The binder covered a mostly helical surface of a bacterial MerR family transcriptional regulator, where tyrosines and aliphatic side chains lay among positively charged ones. Structures and outcomes here all came from a structural model and remain plausible predictions that no measurement has checked.

Target sequence: MTRELTIQQVAEATGLSVHALRYYEKVGLLAPIQRAANGHRRYSVEDVAWLEFLVRLRTTGMSIQQVLAFANLVRENPHDVRERRLLLEAHRDKVKQNLEELAHHLQVIELKIEHYQELEAKGESDRNCIFWNDYLKQALESEA

Starting binder: SEEFKDAVSESAYEVFVALLELGLNQEANELFDGVTQANWDDPDDIDRLIALIERLQEVVEENQ

Modelled complex:
Amino acid sequence: MTRELTIQQVAEATGLSVHALRYYEKVGLLAPIQRAANGHRRYSVEDVAWLEFLVRLRTTGMSIQQVLAFANLVRENPHDVRERRLLLEAHRDKVKQNLEELAHHLQVIELKIEHYQELEAKGESDRNCIFWNDYLKQALESEA
Amino acid sequence: SEEFKDAVSESAYEVFVALLELGLNQEANELFDGVTQANWDDPDDIDRLIALIERLQEVVEENQ
Repeated sequence: MTRELTIQQVAEATGLSVHALRYYEKVGLLAPIQRAANGHRRYSVEDVAWLEFLVRLRTTGMSIQQVLAFANLVRENPHDVRERRLLLEAHRDKVKQNLEELAHHLQVIELKIEHYQELEAKGESDRNCIFWNDYLKQALESEA
Repeated sequence: SEEFKDAVSESAYEVFVALLELGLNQEANELFDGVTQANWDDPDDIDRLIALIERLQEVVEENQ
């Protein structure tokens, strides 16, 4: 049995505010939502899954223009998935680049933690950011 | 009130559409996030959203 959801129930399921949900519909990220006789929006489980996917695309850095283009491809060409796939592949590559950059930043943080552990073992303190810069430079050069 | 919030949302939409038509993508992203991430029960968030809408409306006017 397909359950119909109120806008409040969808907000709870997706983590979006009611106003955000209305805005998603207003800008064209959802197909027009059916309304009950009392005028209230009726959402499906499929609408929730779609919204969660769009939020994921936004959270991973896809521009609103690209998300709108993706939504339009789905709506206008429901049986032709090639352009959708290519758009998502380009986004995947950008996300991979961001992950690699974040992993590099994490490596720097890990080296700083190791540096402080060494200072604690020696009973010393980090008195100067200049010493940290030298340490980091040496550590990264030895890994290269 | 809901009437006031509806008016703010409509203003944001008009500016959003204009930003997209002008190809001002970074601004369109900023406005979309402003609307969808705001706490609409917090008057300070609504004030910040209104300020954002007004600023981006000026950007639209400068680029038309």

The binder's first helix lay along target R22, Y23, K26 and V27, while its second reached Y23, Y24, R58 and the stretch from S63 to Q65. Each mutant was made from the running best binder and compared with it.

## K5L and S9E

In the first helix, binder K5 only grazed target H19, and S9 had little contact with target Y23 and K26. With both mutations, predicted affinity rose, and this mutant became the running best. L5 remained peripheral, whereas E9 formed a salt bridge with target R22 and a hydrogen bond to H19. The charge pair probably helped, although neither mutation was tried alone.

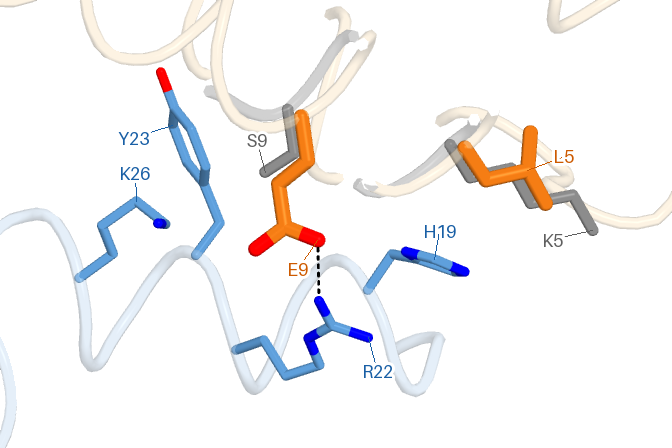
S9E and K5L near target H19, R22, Y23 and K26, with old side chains gray, new ones orange and target residues blue. Dashes in these pictures mark polar contacts in a single prediction; a bond that most other predictions lack is treated as absent in the text.

## V35S

Binder V35, in the second helix, rested against target Y23. Serine was predicted to be severely damaging. The model could not place this mutant reliably, perhaps because a small polar group left the tyrosine ring poorly covered.

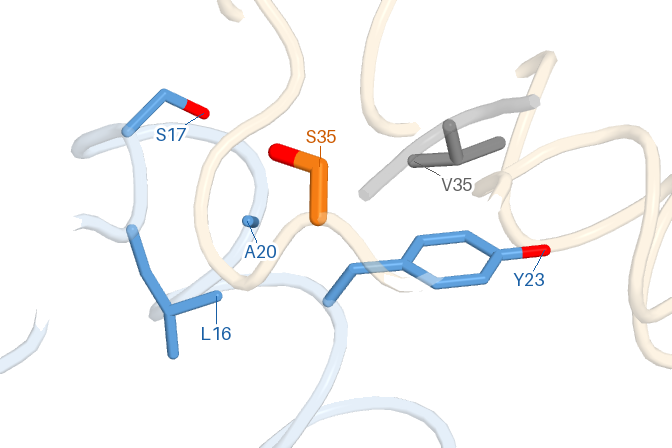
V35S, overlaid on the earlier design's pose, near target A20 and Y23.

## Y13F

Binder Y13 lay against target K26 and V27, and its backbone hydrogen-bonded to Y23. Removing its hydroxyl was predicted to be tolerated, without a gain, so tyrosine stayed. F13 kept those contacts and also touched the Y23 side chain, suggesting that the hydroxyl was dispensable.

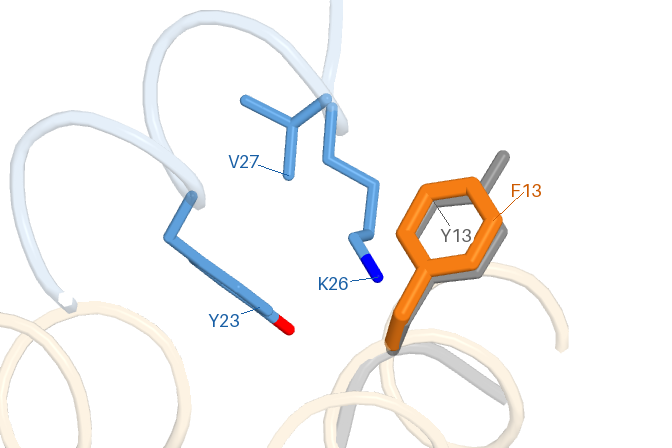
Y13F beside target Y23, K26 and V27.

## N29D

Binder N29, in the second helix, hydrogen-bonded to target R58 and the I64 backbone and touched S63 and I64. Aspartate was predicted to improve binding and joined the running best. It kept the backbone bond and made a salt bridge with R58, which likely outweighed a hydrogen bond lost between binder N25 and target Q65.

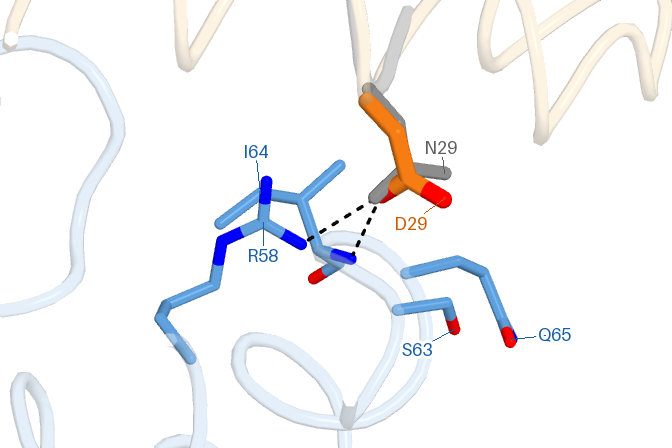
N29D among target R58, S63, I64 and Q65.

## E9Q and F32L

Binder E9 paired with target R22, while F32 nestled among target Y23, Y24, L29, R58 and I64. Predicted affinity fell sharply for the double mutant, and no dependable binding mode emerged. Losing the charge, shrinking the central hydrophobic side chain, or both could have been responsible.

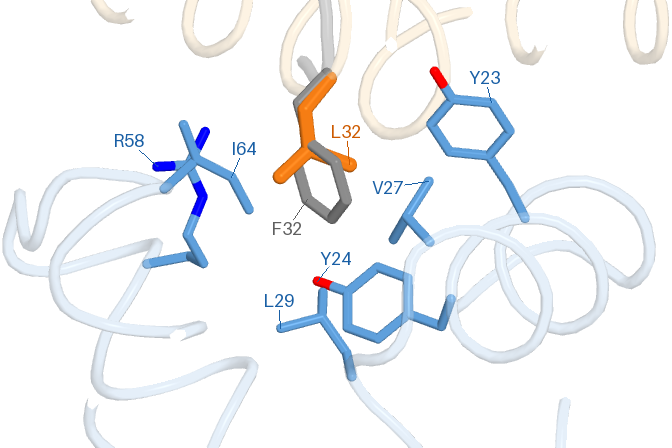
F32L among target Y23, Y24, L29, R58 and I64.

## D33Q

Binder D33 formed a salt bridge with target R58. The glutamine mutant was inferior by the score. Q33 still hydrogen-bonded to the arginine, but a neutral amide presumably complemented it less well than a carboxylate.

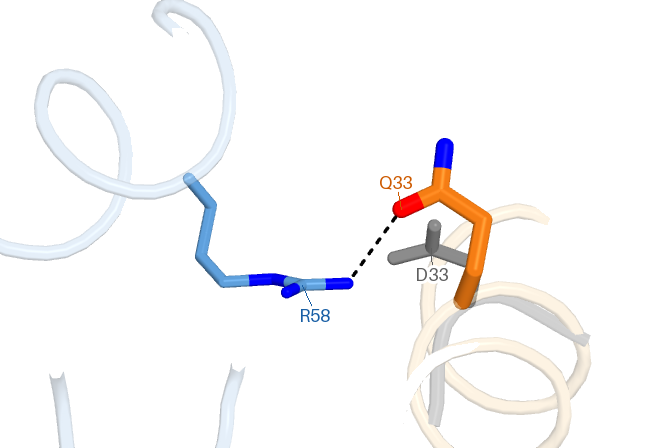
D33Q facing target R58.

## A12P and V35I

Binder A12 and V35 both touched target Y23, with A12 also hydrogen-bonding to it through the backbone. Together the mutations were predicted to impair binding. I35 kept its contact, but P12 lost the bond and scarcely reached the ring. Proline may have distorted the first helix, though isoleucine could have contributed too.

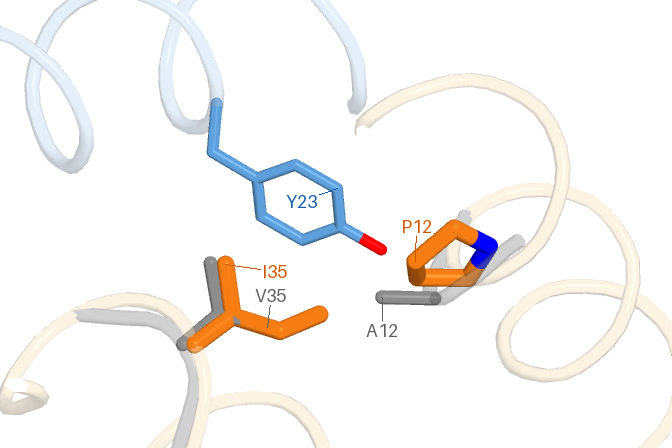
A12P and V35I around target Y23.

## F16Y and F32M

Binder F16 covered target V27, I64 and L68, next to the hydrophobic patch occupied by F32. This pair of mutations was predicted to be highly damaging. Y16 lost target I64 and L68, M32 lost L29 and R58, and the backbone bonds from binder A12 and Y13 to target Y23 disappeared. An added hydroxyl, a flexible chain replacing a ring, or both apparently unsettled the core.

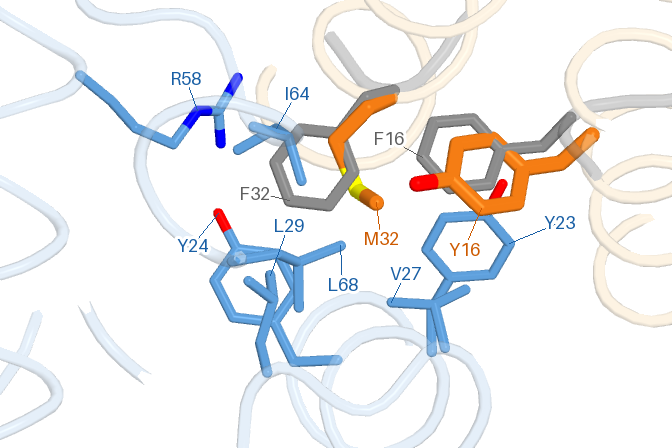
F32M and F16Y near target Y23, Y24, V27, L29, I64 and L68.

## E10P

Binder E10, in the first helix, made a salt bridge with target K26. Proline lowered predicted affinity. P10 had no lasting target contact, and binder Y13 lost its backbone bond to target Y23. Proline lacks the amide hydrogen that helices use, so a disturbed backbone was a plausible cause.

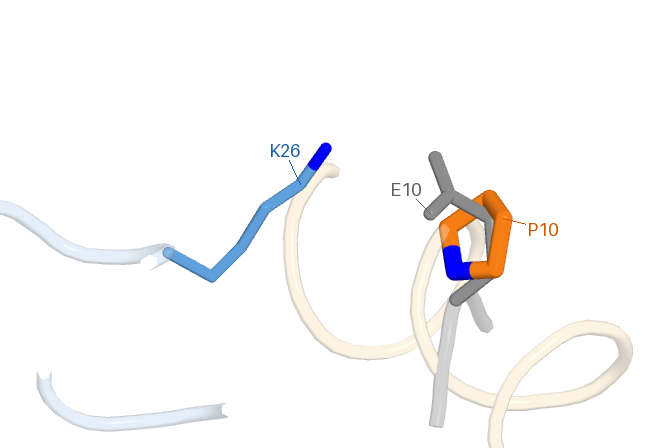
E10P near target K26.

## E10D and T36F

Binder E10 paired with target K26, and T36 fitted against target A20 and Y24. The double mutant was far inferior by the score. D10 kept the salt bridge, while F36 left A20 and reached target L16 and V55. Contacts elsewhere were lost, including that of binder L20 with target Q65, so the bulky ring may have shifted the binder, although its effect was not isolated.

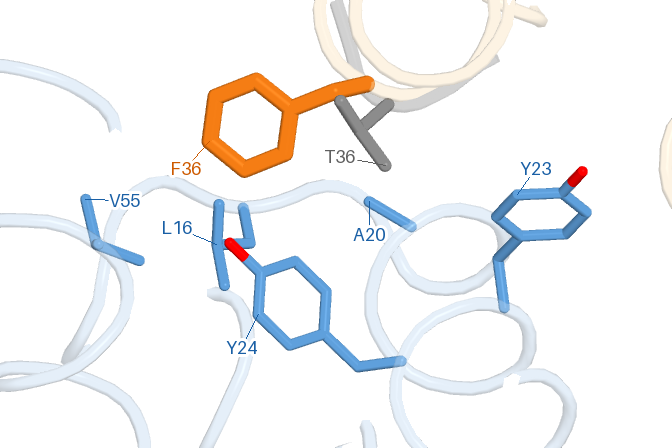
T36F among target L16, A20, Y24 and V55.

## E10L

This mutation put a helix-friendly hydrophobic residue in place of binder E10, the partner of target K26. Predicted affinity was essentially unchanged, and glutamate was retained. L10 made no persistent target contact, implying that the salt bridge mattered little and that proline's penalty had come from the backbone.

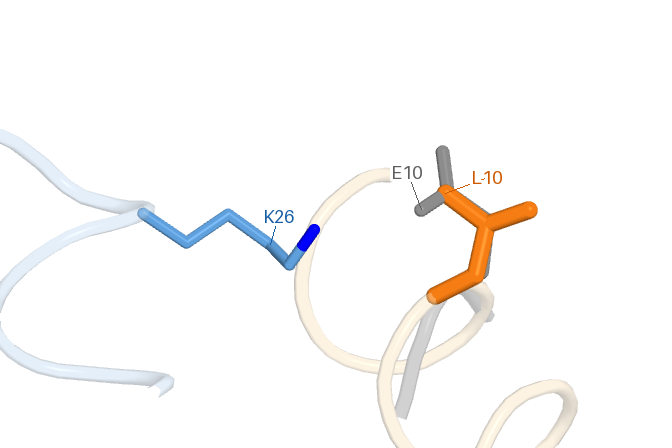
E10L near target K26.

## N25Q

Binder N25, in the second helix, leaned on target Q65. Lengthening it to glutamine was neutral by the score, and the mutation was not kept. Q25 instead touched and hydrogen-bonded to target S63, apparently an even trade.

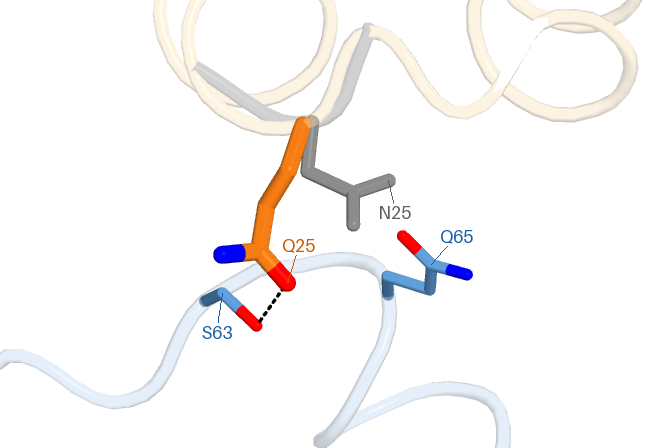
N25Q near target S63 and Q65.

## D29E

Binder D29 engaged target R58, S63 and the I64 backbone. Glutamate was predicted to impair binding. E29 kept the salt bridge and backbone bond but exchanged packing on S63 for I64. The contacts did not clearly explain the drop; the longer chain may have been costlier to hold in place.

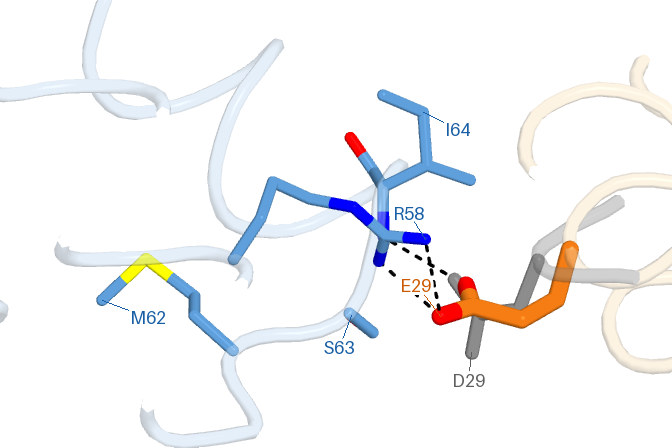
D29E among target R58, M62, S63 and I64.

## V35Y

Binder V35 touched only Y23 on the target. Tyrosine was predicted to be advantageous and was carried into the running best. Y35 lay against both target H19 and Y23, and this broader ring contact likely accounted for the gain.

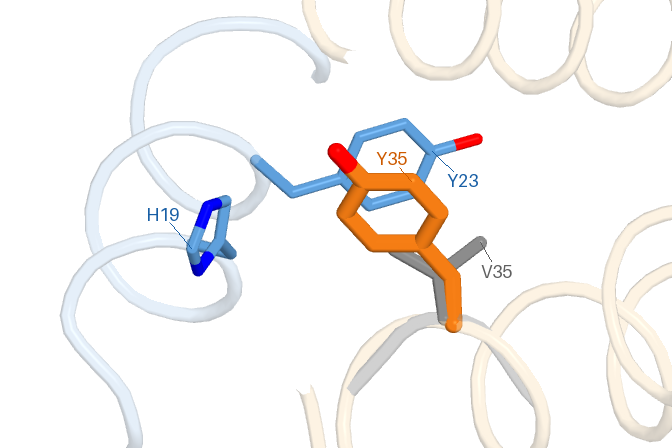
V35Y beside target H19 and Y23.

## D33E and Y35L

Binder D33 paired with target R58, and Y35 spanned target H19 and Y23. Changing both made predicted affinity fall steeply. E33 preserved the salt bridge, but L35 no longer reached H19, and binder A12 stopped packing against target Y23. The missing ring was a reasonable suspect, though the longer acid could not be cleared.

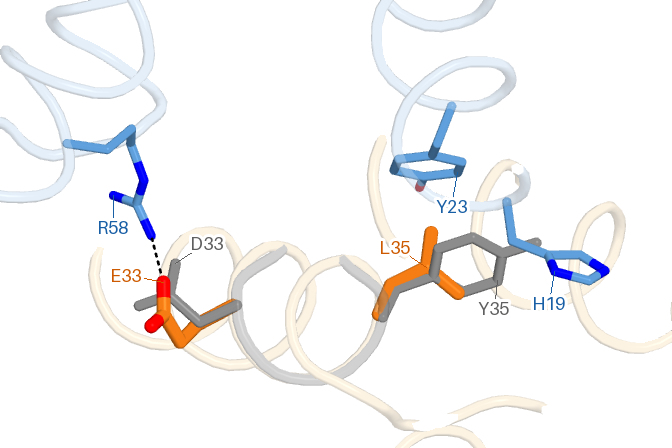
Y35L and D33E near target H19, Y23 and R58.

## D29E and T36W

Binder D29 held target R58 and the I64 backbone, while T36 sat against target A20 and Y24. The combination was predicted to impair binding severely, and the model found no convincing placement. D29E alone had cost less, so tryptophan probably added to the damage by crowding the site.

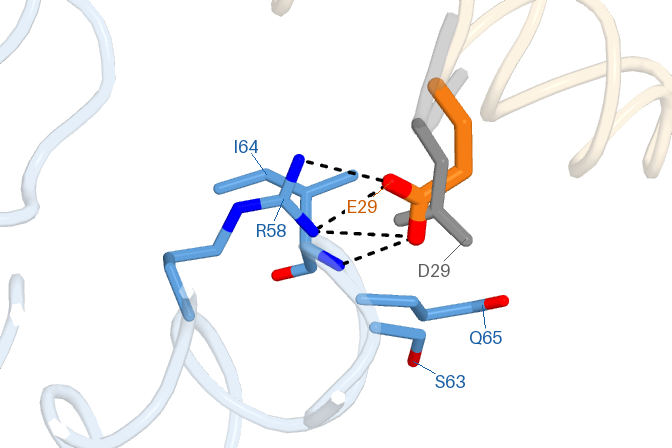
D29E near target R58, S63, I64 and Q65.

## Y35H

Binder Y35 rested on target H19 and Y23. Histidine proved far inferior by the score. H35 touched only Y23, and binder A12 lost both its packing and its backbone bond to that residue. A smaller, more polar ring seemed unable to stand in for tyrosine.

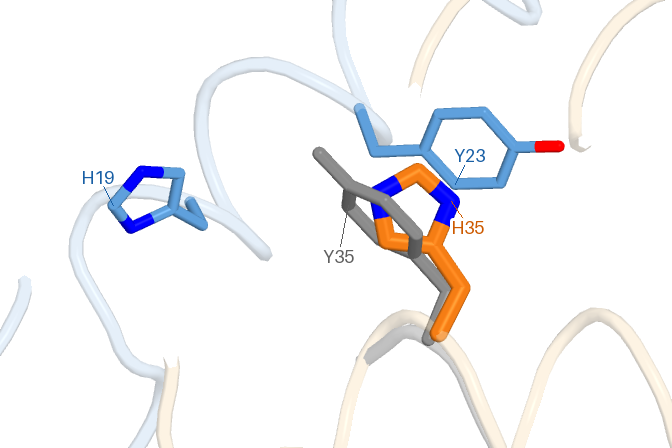
Y35H beside target H19 and Y23.

## Y35F and T36N

These neighboring binder positions covered target H19 and Y23 (Y35) and A20 and Y24 (T36). Mutating both was predicted to be very damaging. F35 kept the tyrosine's partners and added A20, but N36 hardly met A20 or Y24. Loss of threonine's snug fit may have been the cause, although the missing tyrosine hydroxyl could also have mattered.

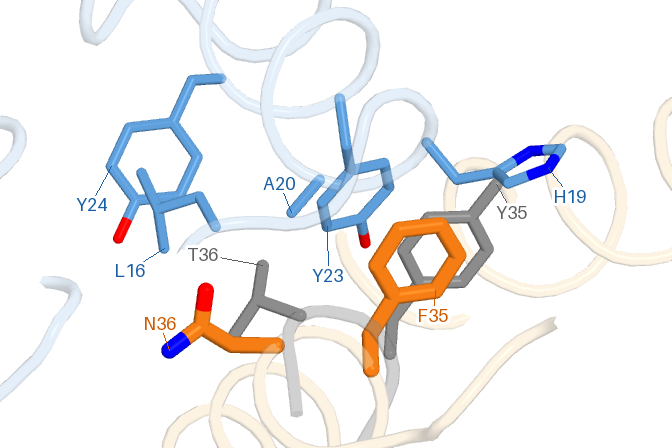
Y35F and T36N near target H19, A20, Y23 and Y24.

## E9D

Binder E9 formed a salt bridge with target R22 and touched K26. Shortening it to aspartate caused a large fall in predicted affinity. D9 paired with K26 instead, while binder D6 lost its own bridge to target R22 and binder Y13 its backbone bond to target Y23. Glutamate's reach therefore seemed to matter along with its charge.

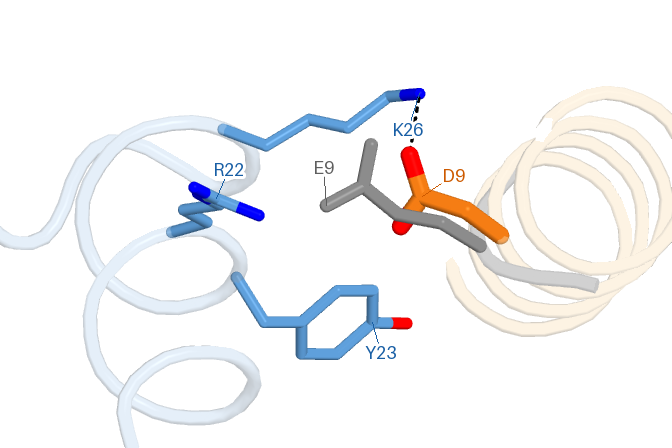
E9D near target R22, Y23 and K26.

## The final design and the target's preferences

The best design overall carried K5L, S9E, N29D and V35Y. It was far superior to the start by the score, with a confidently modelled interface.

Final binder: SEEFLDAVEESAYEVFVALLELGLNQEADELFDGYTQANWDDPDDIDRLIALIERLQEVVEENQ

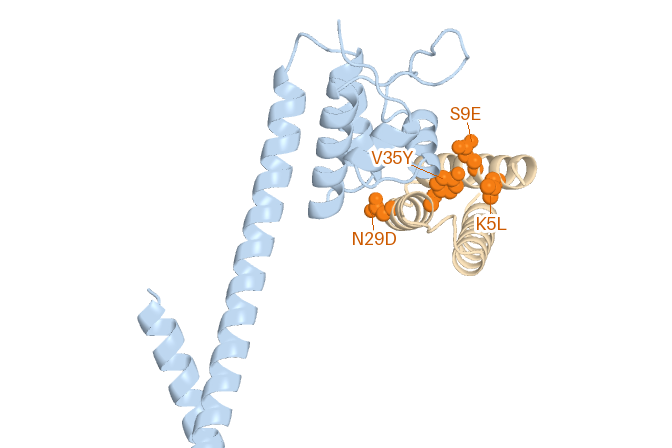
The final complex, with the target pale blue, the binder pale orange and side chains that differ from the start as orange spheres.

The predictions favored a hydrophobic, aromatic center flanked by acids of the right length. On the binder, that meant glutamate at 9 for target R22, aspartates at 29 and 33 for target R58, and tyrosine at 35 across target H19 and Y23. They also favored keeping binder F16 and F32 on the patch around target I64, and compact T36 against target A20 and Y24, although these three were changed only in double mutants.

Binder positions 10, 13 and 25 accepted leucine, phenylalanine and glutamine, respectively, without predicted gain. The model argued against proline in the first helix, a shorter acid at 9, a longer acid at 29, a neutral amide at 33, serine or histidine at 35 and, less certainly, bulky rings at 36.